Engineer: The target is sex-regulated protein janus-A from Diptera. Its site spans helix, strand and loop, mixing acidic and aromatic side chains, and the binder is a 72-residue minibinder.

Target sequence: MLKTARTAVQRLVFCRPLFCSGYTTGACKMSDPKLEAVKDVDIEEGIFKYVLIKVYGKQQADGVEPSKLIVRGYADCQWHSDIYERASTSCQGLGLDTECLGGGRIEHNPSAKLIKVYGYSQGYGKADHSESRKVLLKTYSDYTIEISDEGY

Starting binder: QEEVELTEEELAEIIRMIRRSRASRRSYAEFFYDPARRRLVIRNRRSARERRIPISPRQEQLVLEAIAEALQ

In silico complex, binder last:
């Protein structure tokens, strides 16, 4: 007389997939040729002030506004603002908007394949030096890049 | 207090940035002064992120003059 029907309620557990660990072609990088033409890194040899810059491309048809981070540092610039304005002016010539994400100092020793990143800008704030290192590694992939956490 | 006064170099750069903000439509930021708290407010033009920088009483007049000049 007694019929027991077990209705199994299956709960689908969404595990987020692990991120891809390597740089590969086929990443979801938006195609913006003017944005892609902006160099990732433009720095000199020696010790100089630097800025971390976000460069915006044109909003894509899917509503996404592509962007990338770039690093700029010039020994002949006394001020972080001079570095940023040089880079911003160049990007504006391509029709690209920018934002300064902070500043600091770079020591660049090519003979030792060493870059040190530290410090801050009072006007722009302290750059996230770990992000600056990621950008620097795109150009200086065989370098040791050190970060100082003493960034007051 | 634990607030560190701006050095002469830091103040000079900030004053320079304020003065140049009038001269360029592509300036980094907008600059406002909060006299009740003695804070220079730097608001990024694009992201609207703010930095609030303490200004000592002896530096305040220079900052106010720079802002007034930039509004001319």
């Amino acid at each position: 007389m007694l019929k027991t029907a077990r209705t199994a309620v299956q709960r689908l557990v969404f595990c987020r997939p692990l991120f891809c660990s390597g740089y590969t072609t086929g990443a979801c990088k938006m195609s913006d040729p003017k944005l892609e033409a902006v160099k990732d890194v433009d720095i000199e040899e020696g010790i100089f002030k630097y800025v971390l810059i976000k460069v915006y491309g044109k909003q894509q048809a899917d509503g996404v506004e592509p962007s990338k981070l770039i690093v700029r540092g010039y020994a002949d610039c006394q001020w972080h603002s001079d570095i940023y304005e040089r880079a911003s002016t160049s990007c504006q010539g391509l029709g690209l908007d920018t934002e300064c994400l902070g500043g600091g100092r770079i020591e660049h020793n090519p003979s030792a394949k060493l870059i040190k990143v530290y410090g801050y800008s009072q006007g722009y704030g302290k750059a996230d030096h770990s992000e600056s290192r990621k950008v620097l590694l795109k150009t200086y992939s065989d370098y040791t890049i050190e970060i100082s956490d003493e960034g007051y | 207090q634990e607030e560190v006064e701006l050095t002469e170099e830091e103040l000079a750069e900030i004053i320079r940035m304020i003065r140049r903000s009038r001269a360029s439509r592509r300036s980094y930021a907008e600059f406002f002064y909060d006299p009740a708290r003695r804070r220079l407010v730097i608001r990024n033009r694009r992201s609207a992120r703010e930095r609030r920088i303490p200004i000592s009483p002896r530096q305040e007049q220079l900052v106010l003059e720079a802002i007034a000049e930039a509004l001319q």

Analyst: Every structure and binding effect here is computed with a model, not measured. Each variant is built on the best design so far, which we call the template.

Engineer: Judge the variant with E to L at binder position 13: does binding drop?

Analyst: Yes, predicted binding drops sharply, so the template stays. In the binder's first helix, E13 rests against target W79 and H80 and hydrogen-bonds to the backbone of H80 and S81. The variant has no reliable pose, but leucine's side chain cannot make those bonds, a likely cause.

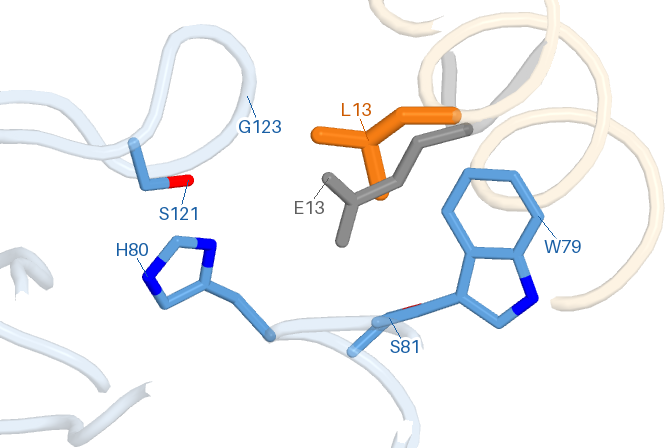
E to L at position 13, with the old side chain gray, the new one orange, and target residues including W79, H80 and S81 blue. These views use one predicted model apiece and draw its polar contacts as dashes; the text goes by what most predictions agree on, which may be fewer bonds.

Engineer: What does R to F at position 46 do to affinity?

Analyst: It reduces predicted affinity and is set aside. The binder's loop residue R46 lies against target Y56 and forms salt bridges with E65 and D97. Phenylalanine has no charge to offer those acids, though its actual placement is uncertain.

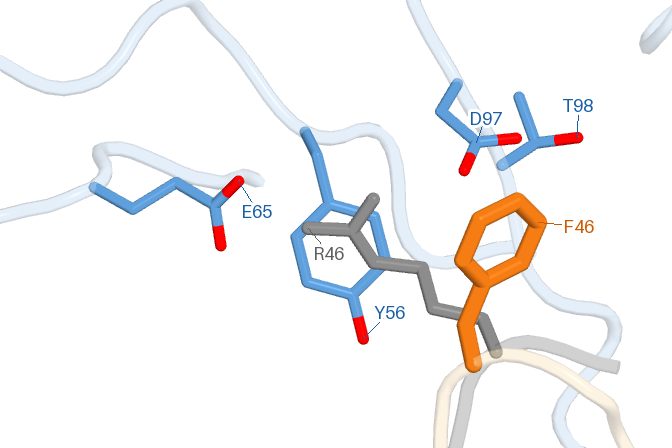
R to F at position 46, with target Y56, E65 and D97.

Engineer: Determine whether binding rises after E to A at position 13 plus N to D at position 44.

Analyst: No, it is predicted to fall, and neither is kept. Alanine removes E13's hydrogen-bonding group, while position 44, on the binder's second strand, becomes an acid where it touched target E99. Either could hurt, but the changes come together and yield no dependable pose.

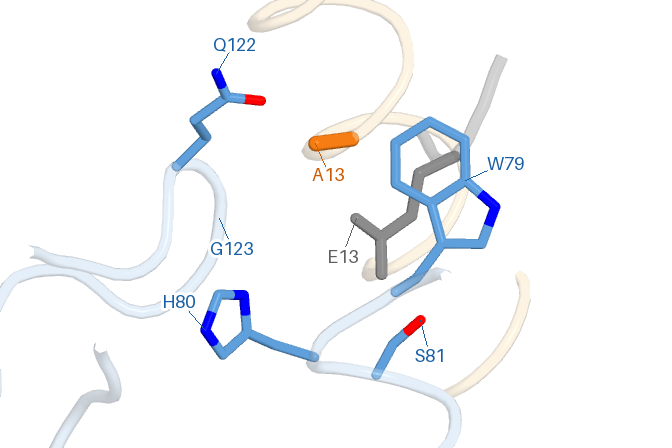
E to A at position 13, with target W79, H80 and S81.

Engineer: Could S to M at position 27 boost binding?

Analyst: Yes, a boost is predicted, and this becomes the template. The loop serine has no steady target contact, whereas methionine lies against target E85 and hydrogen-bonds through its backbone to target Y84. Binder Y28 also gains a hydrogen bond to E85 as binder R26 leaves target Q92, so the loop may be settling differently.

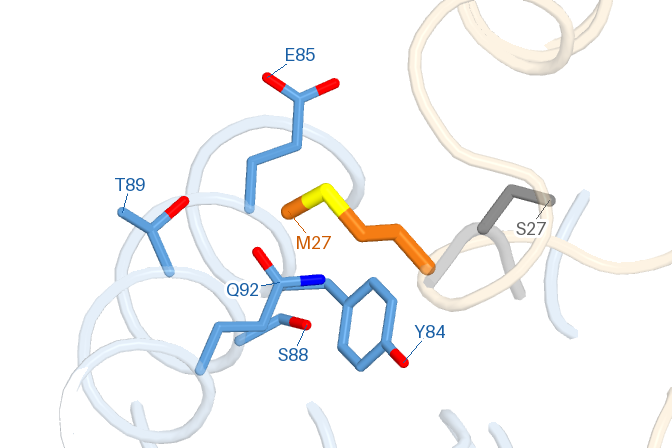
S to M at position 27, with target Y84 and E85.

Engineer: Indicate whether E to K at position 13 raises, lowers or preserves binding.

Analyst: It greatly lowers modelled binding, so E13 stays. The glutamate now hydrogen-bonds to both the side chain and backbone of target H80. Lysine gives no trustworthy pose, plausibly because it reverses the charge and cannot accept hydrogen bonds.

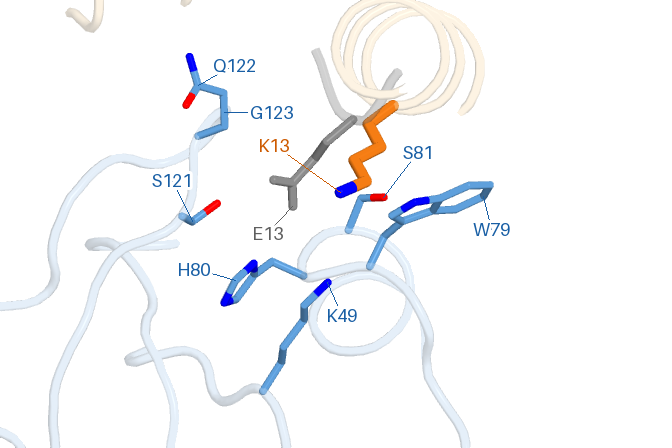
E to K at position 13, with target K49, W79 and H80.

Engineer: Might R to L at position 20 be expected to bind more poorly?

Analyst: Yes, poorer binding is expected, and the template stands. R20, in the binder's first helix, forms a salt bridge with target E85, while the shorter, uncharged leucine only grazes target S81. Binder Y28 loses hold of E85 too, suggesting that engaging this acid matters.

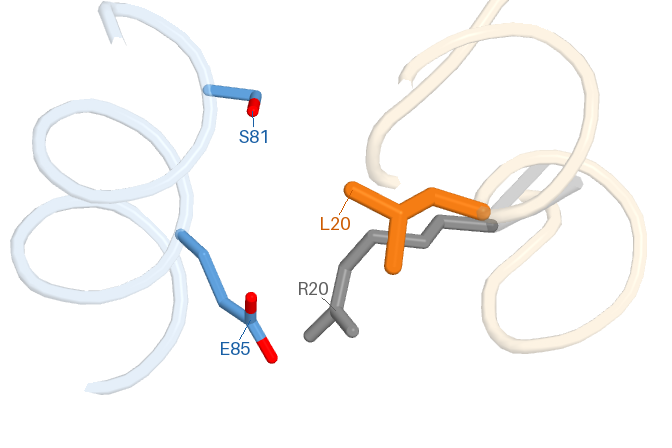
R to L at position 20, with target S81 and E85.

Engineer: Judge N to F at position 44: does binding drop?

Analyst: No, computed binding climbs, and F44 joins the template. This strand position keeps its contact with target E99 and now reaches target Y124, where contact between aromatic rings may help. Binder R49 also gains hydrogen bonds to the target backbone at C100 and Y124, and binder R51 gains one to target Q122.

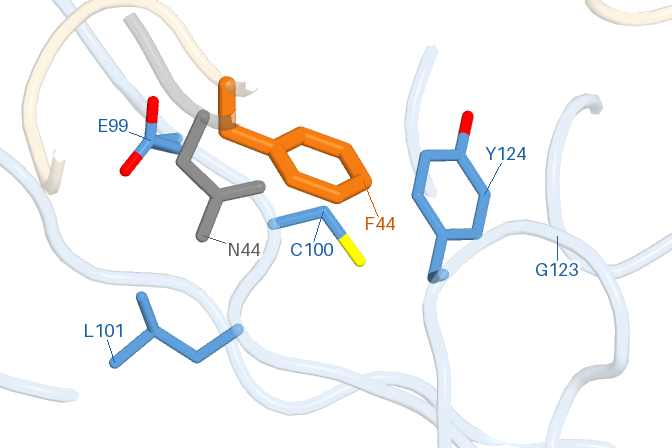
N to F at position 44, with target E99 and Y124.

Engineer: What does R to T at position 46 do to affinity?

Analyst: It reduces predicted affinity severely, so arginine remains. Threonine still touches target Y56 and hydrogen-bonds to E99, but the salt bridges to target E65 and D97 vanish, as does binder R45's backbone bond to E99. A short polar group apparently cannot replace a long, positive one.

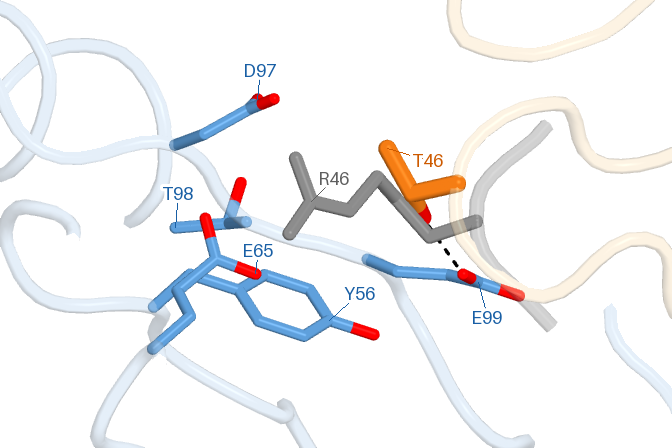
R to T at position 46, with target Y56, E65, D97 and E99.

Engineer: Determine whether binding rises after E to V at position 10 with R to S at position 51.

Analyst: No, it falls steeply in the prediction, and both are discarded. Binder E10, in the first helix, hydrogen-bonds to target Y120 and touches Q122. Binder R51, on the third strand, bonds to target Q122 and lies along Y124 and G125. Valine lacks the polarity and serine the reach, but the pose is unresolved and neither can be singled out.

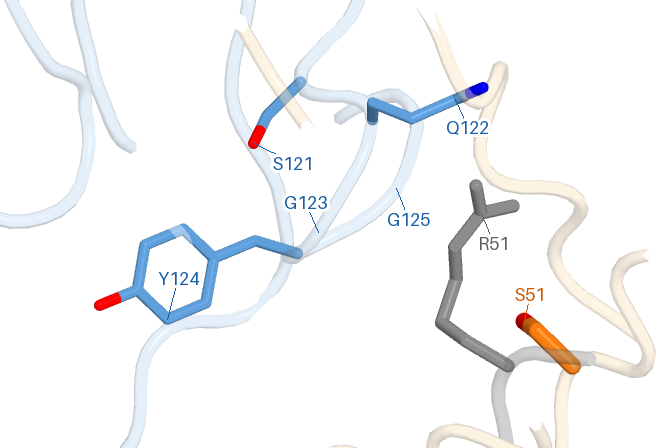
R to S at position 51, with target Q122, Y124 and G125.

Engineer: Could Y to W at position 28 boost binding?

Analyst: No, predicted binding stays about level, and the template keeps tyrosine. This loop residue trades contact with target Y84 for contact with target Y124, perhaps an even exchange of aromatic partners.

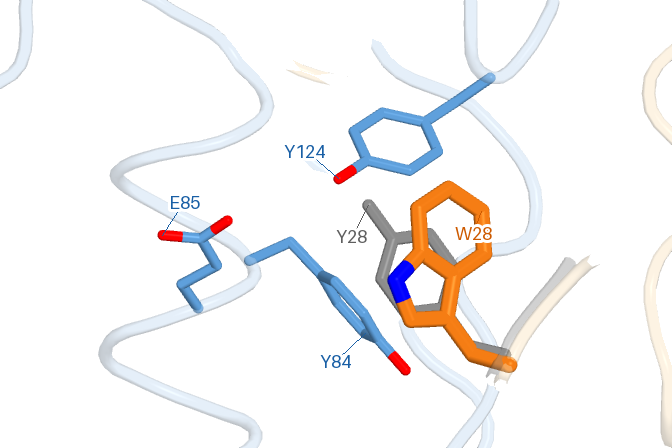
Y to W at position 28, with target Y84, E85 and Y124.

Engineer: Indicate whether I to N at position 53 raises, lowers or preserves binding.

Analyst: It lowers computed binding drastically and is dropped. I53, on the binder's third strand, sits against target Q122. Asparagine leaves no credible pose. A polar group might disturb the binder's own packing, since that contact alone hardly explains the loss.

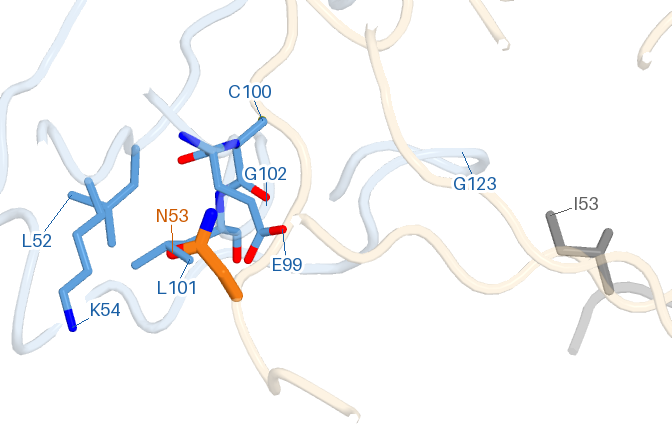
I to N at position 53, with target E99, L101 and G123.

Engineer: Might I to Q at position 42 be expected to weaken binding?

Analyst: Yes, much poorer binding is expected, so isoleucine stays. From the binder's second strand it covers target G123, and glycine's exposed backbone may suit a snug nonpolar neighbor. The glutamine variant cannot be placed with confidence, so that remains an inference.

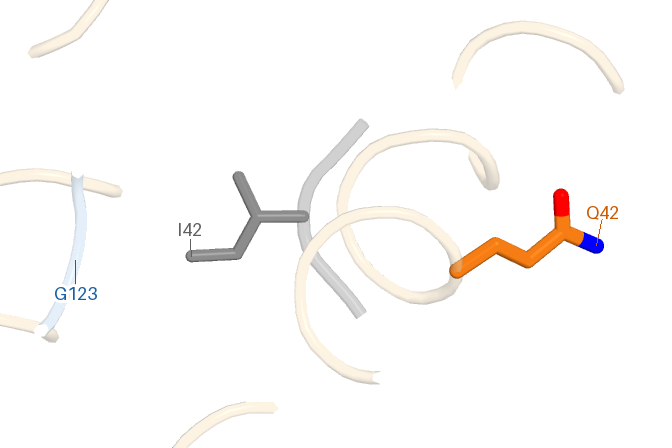
I to Q at position 42, with target G123.

Engineer: Judge A to G at position 12: does binding drop?

Analyst: No, predicted binding climbs, making this the template. Alanine in the first helix leans on target W79, which glycine scarcely brushes. Salt bridges appear from binder E9 to target R105 and from binder E13 to target K49. Glycine usually destabilizes helices, but losing the methyl may let this one sit more favorably.

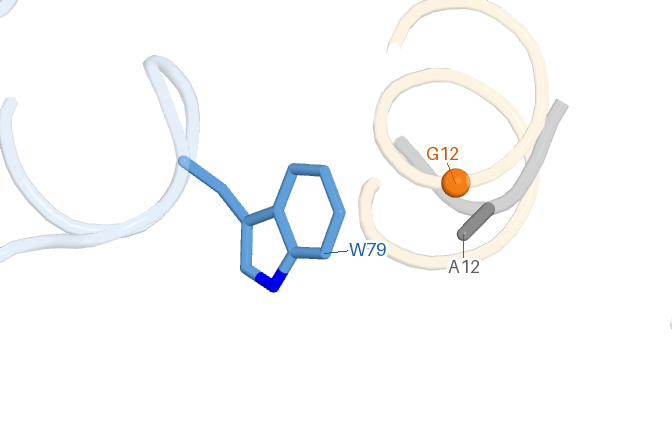
A to G at position 12, with target W79.

Engineer: What does A to L at position 29 do to affinity?

Analyst: It reduces expected affinity and is not kept. Alanine, on the binder's first strand, has no consistent target contact, and leucine only skims target Y124. Binder E13 even gains a hydrogen bond to target S121, so the contacts do not explain the decline.

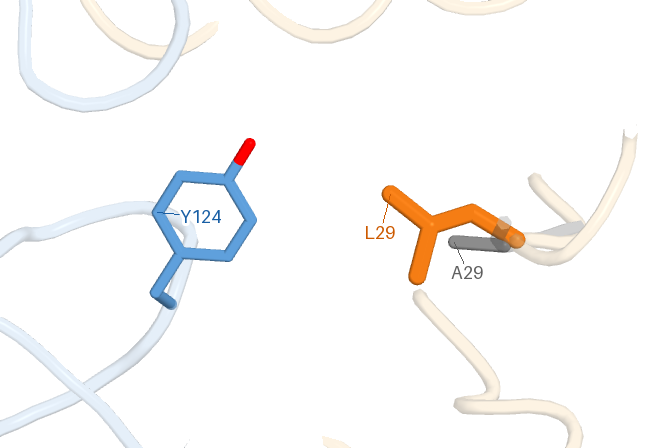
A to L at position 29, with target Y124.

Engineer: Determine whether binding rises after I to N at position 53, now that the template carries G12.

Analyst: No, modelled binding again falls heavily, and isoleucine remains. Binder I53 still meets target Q122 in the template, and asparagine again gives no reliable pose. The preference for a nonpolar residue seems to hold in both backgrounds.

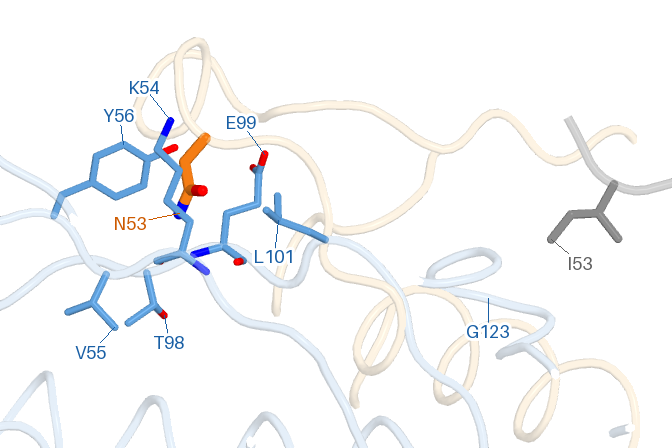
I to N at position 53, with target K54, Y56 and E99.

Engineer: Could R to Y at position 46 boost binding?

Analyst: No, a large reduction is predicted, leaving the template unchanged. Tyrosine has no settled placement and cannot reproduce arginine's salt bridges to target E65 and D97. Taken with phenylalanine and threonine, this suggests the loop needs positive charge here.

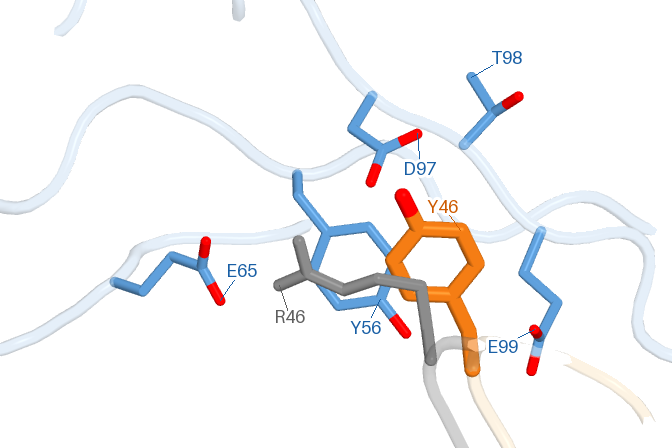
R to Y at position 46, with target Y56, E65 and D97.

Engineer: Indicate whether R to H at position 16 with S to N at position 24 raises, lowers or preserves binding.

Analyst: The pair raises predicted binding, and both enter the template. In the first helix, histidine keeps arginine's contact with target W79 and replaces the salt bridge to target D82 with packing and a hydrogen bond. In the loop, asparagine hydrogen-bonds to target E85, where serine had no stable contact. Binder E13 also shifts from target K49 and H80 to S121. The gain cannot be assigned to either change alone.

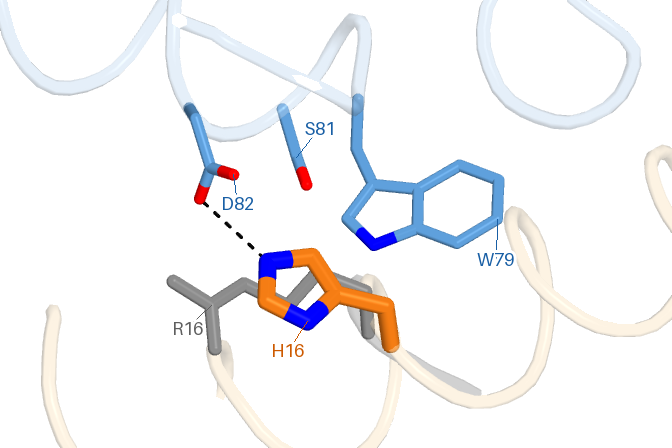
R to H at position 16, with target W79, S81 and D82.

Engineer: Might E to Q at position 10 with R to M at position 51 be expected to bind more poorly?

Analyst: No, predicted binding is similar, and the template stays. Glutamine keeps the hydrogen bond to target Y120 and adds one to Q122. Methionine still lies along target Y124 and G125 but loses arginine's bonds to Q122. Compared with valine and serine, this pair suggests that length and some hydrogen bonding matter more than charge.

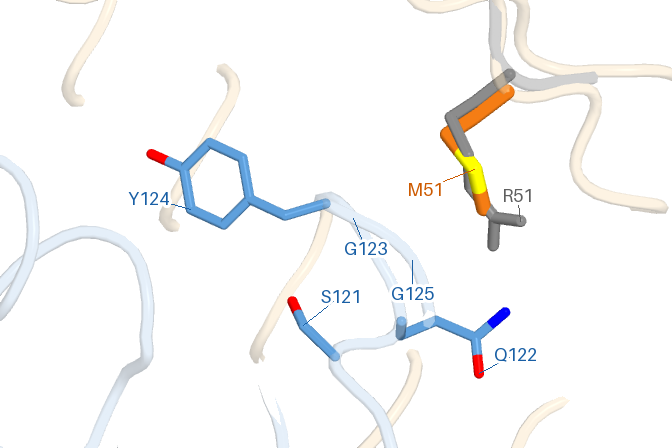
R to M at position 51, with target Q122, Y124 and G125.

Engineer: Which design comes out best overall?

Analyst: The template carrying A to G at position 12, R to H at 16, S to N at 24, S to M at 27 and N to F at 44. It is predicted to bind far better than the start, with a confidently modelled interface.

Its sequence: QEEVELTEEELGEIIHMIRRSRANRRMYAEFFYDPARRRLVIRFRRSARERRIPISPRQEQLVLEAIAEALQ

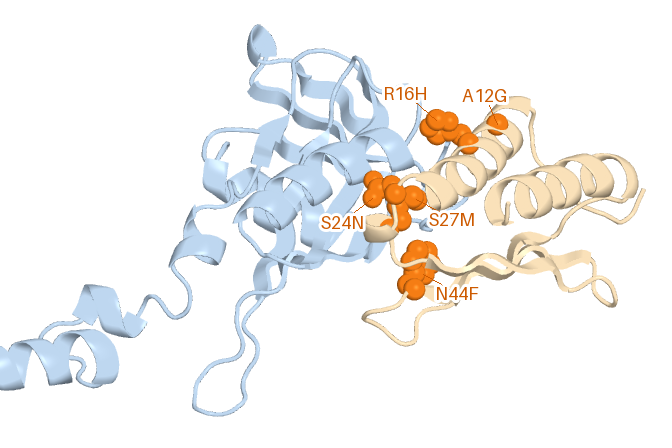
The whole final complex, with the target pale blue, the binder pale orange, and side chains that differ from the start as orange spheres.

Engineer: What does this target want from a binder?

Analyst: The predictions favor close cover of the target loop from Y120 to G125. The binder's first helix supplies hydrogen bonds from E10 and E13, the latter outperforming every variant that replaces it. The binder's strands supply nonpolar I42 and I53, aromatic F44 and a long side chain at 51.

They also favor partners for the target's acids: binder R46 for E65 and D97, binder R20 and N24 for E85, and binder H16 for D82, although H16 and N24 are supported only as a pair. Glycine is preferred to alanine at 12, and methionine helps at 27 when introduced, though neither holds a steady target contact in the final complex.

They disfavor removing the charge at binder positions 13, 20 or 46, making 42 or 53 polar, placing leucine at 29, and shortening 10 and 51 together.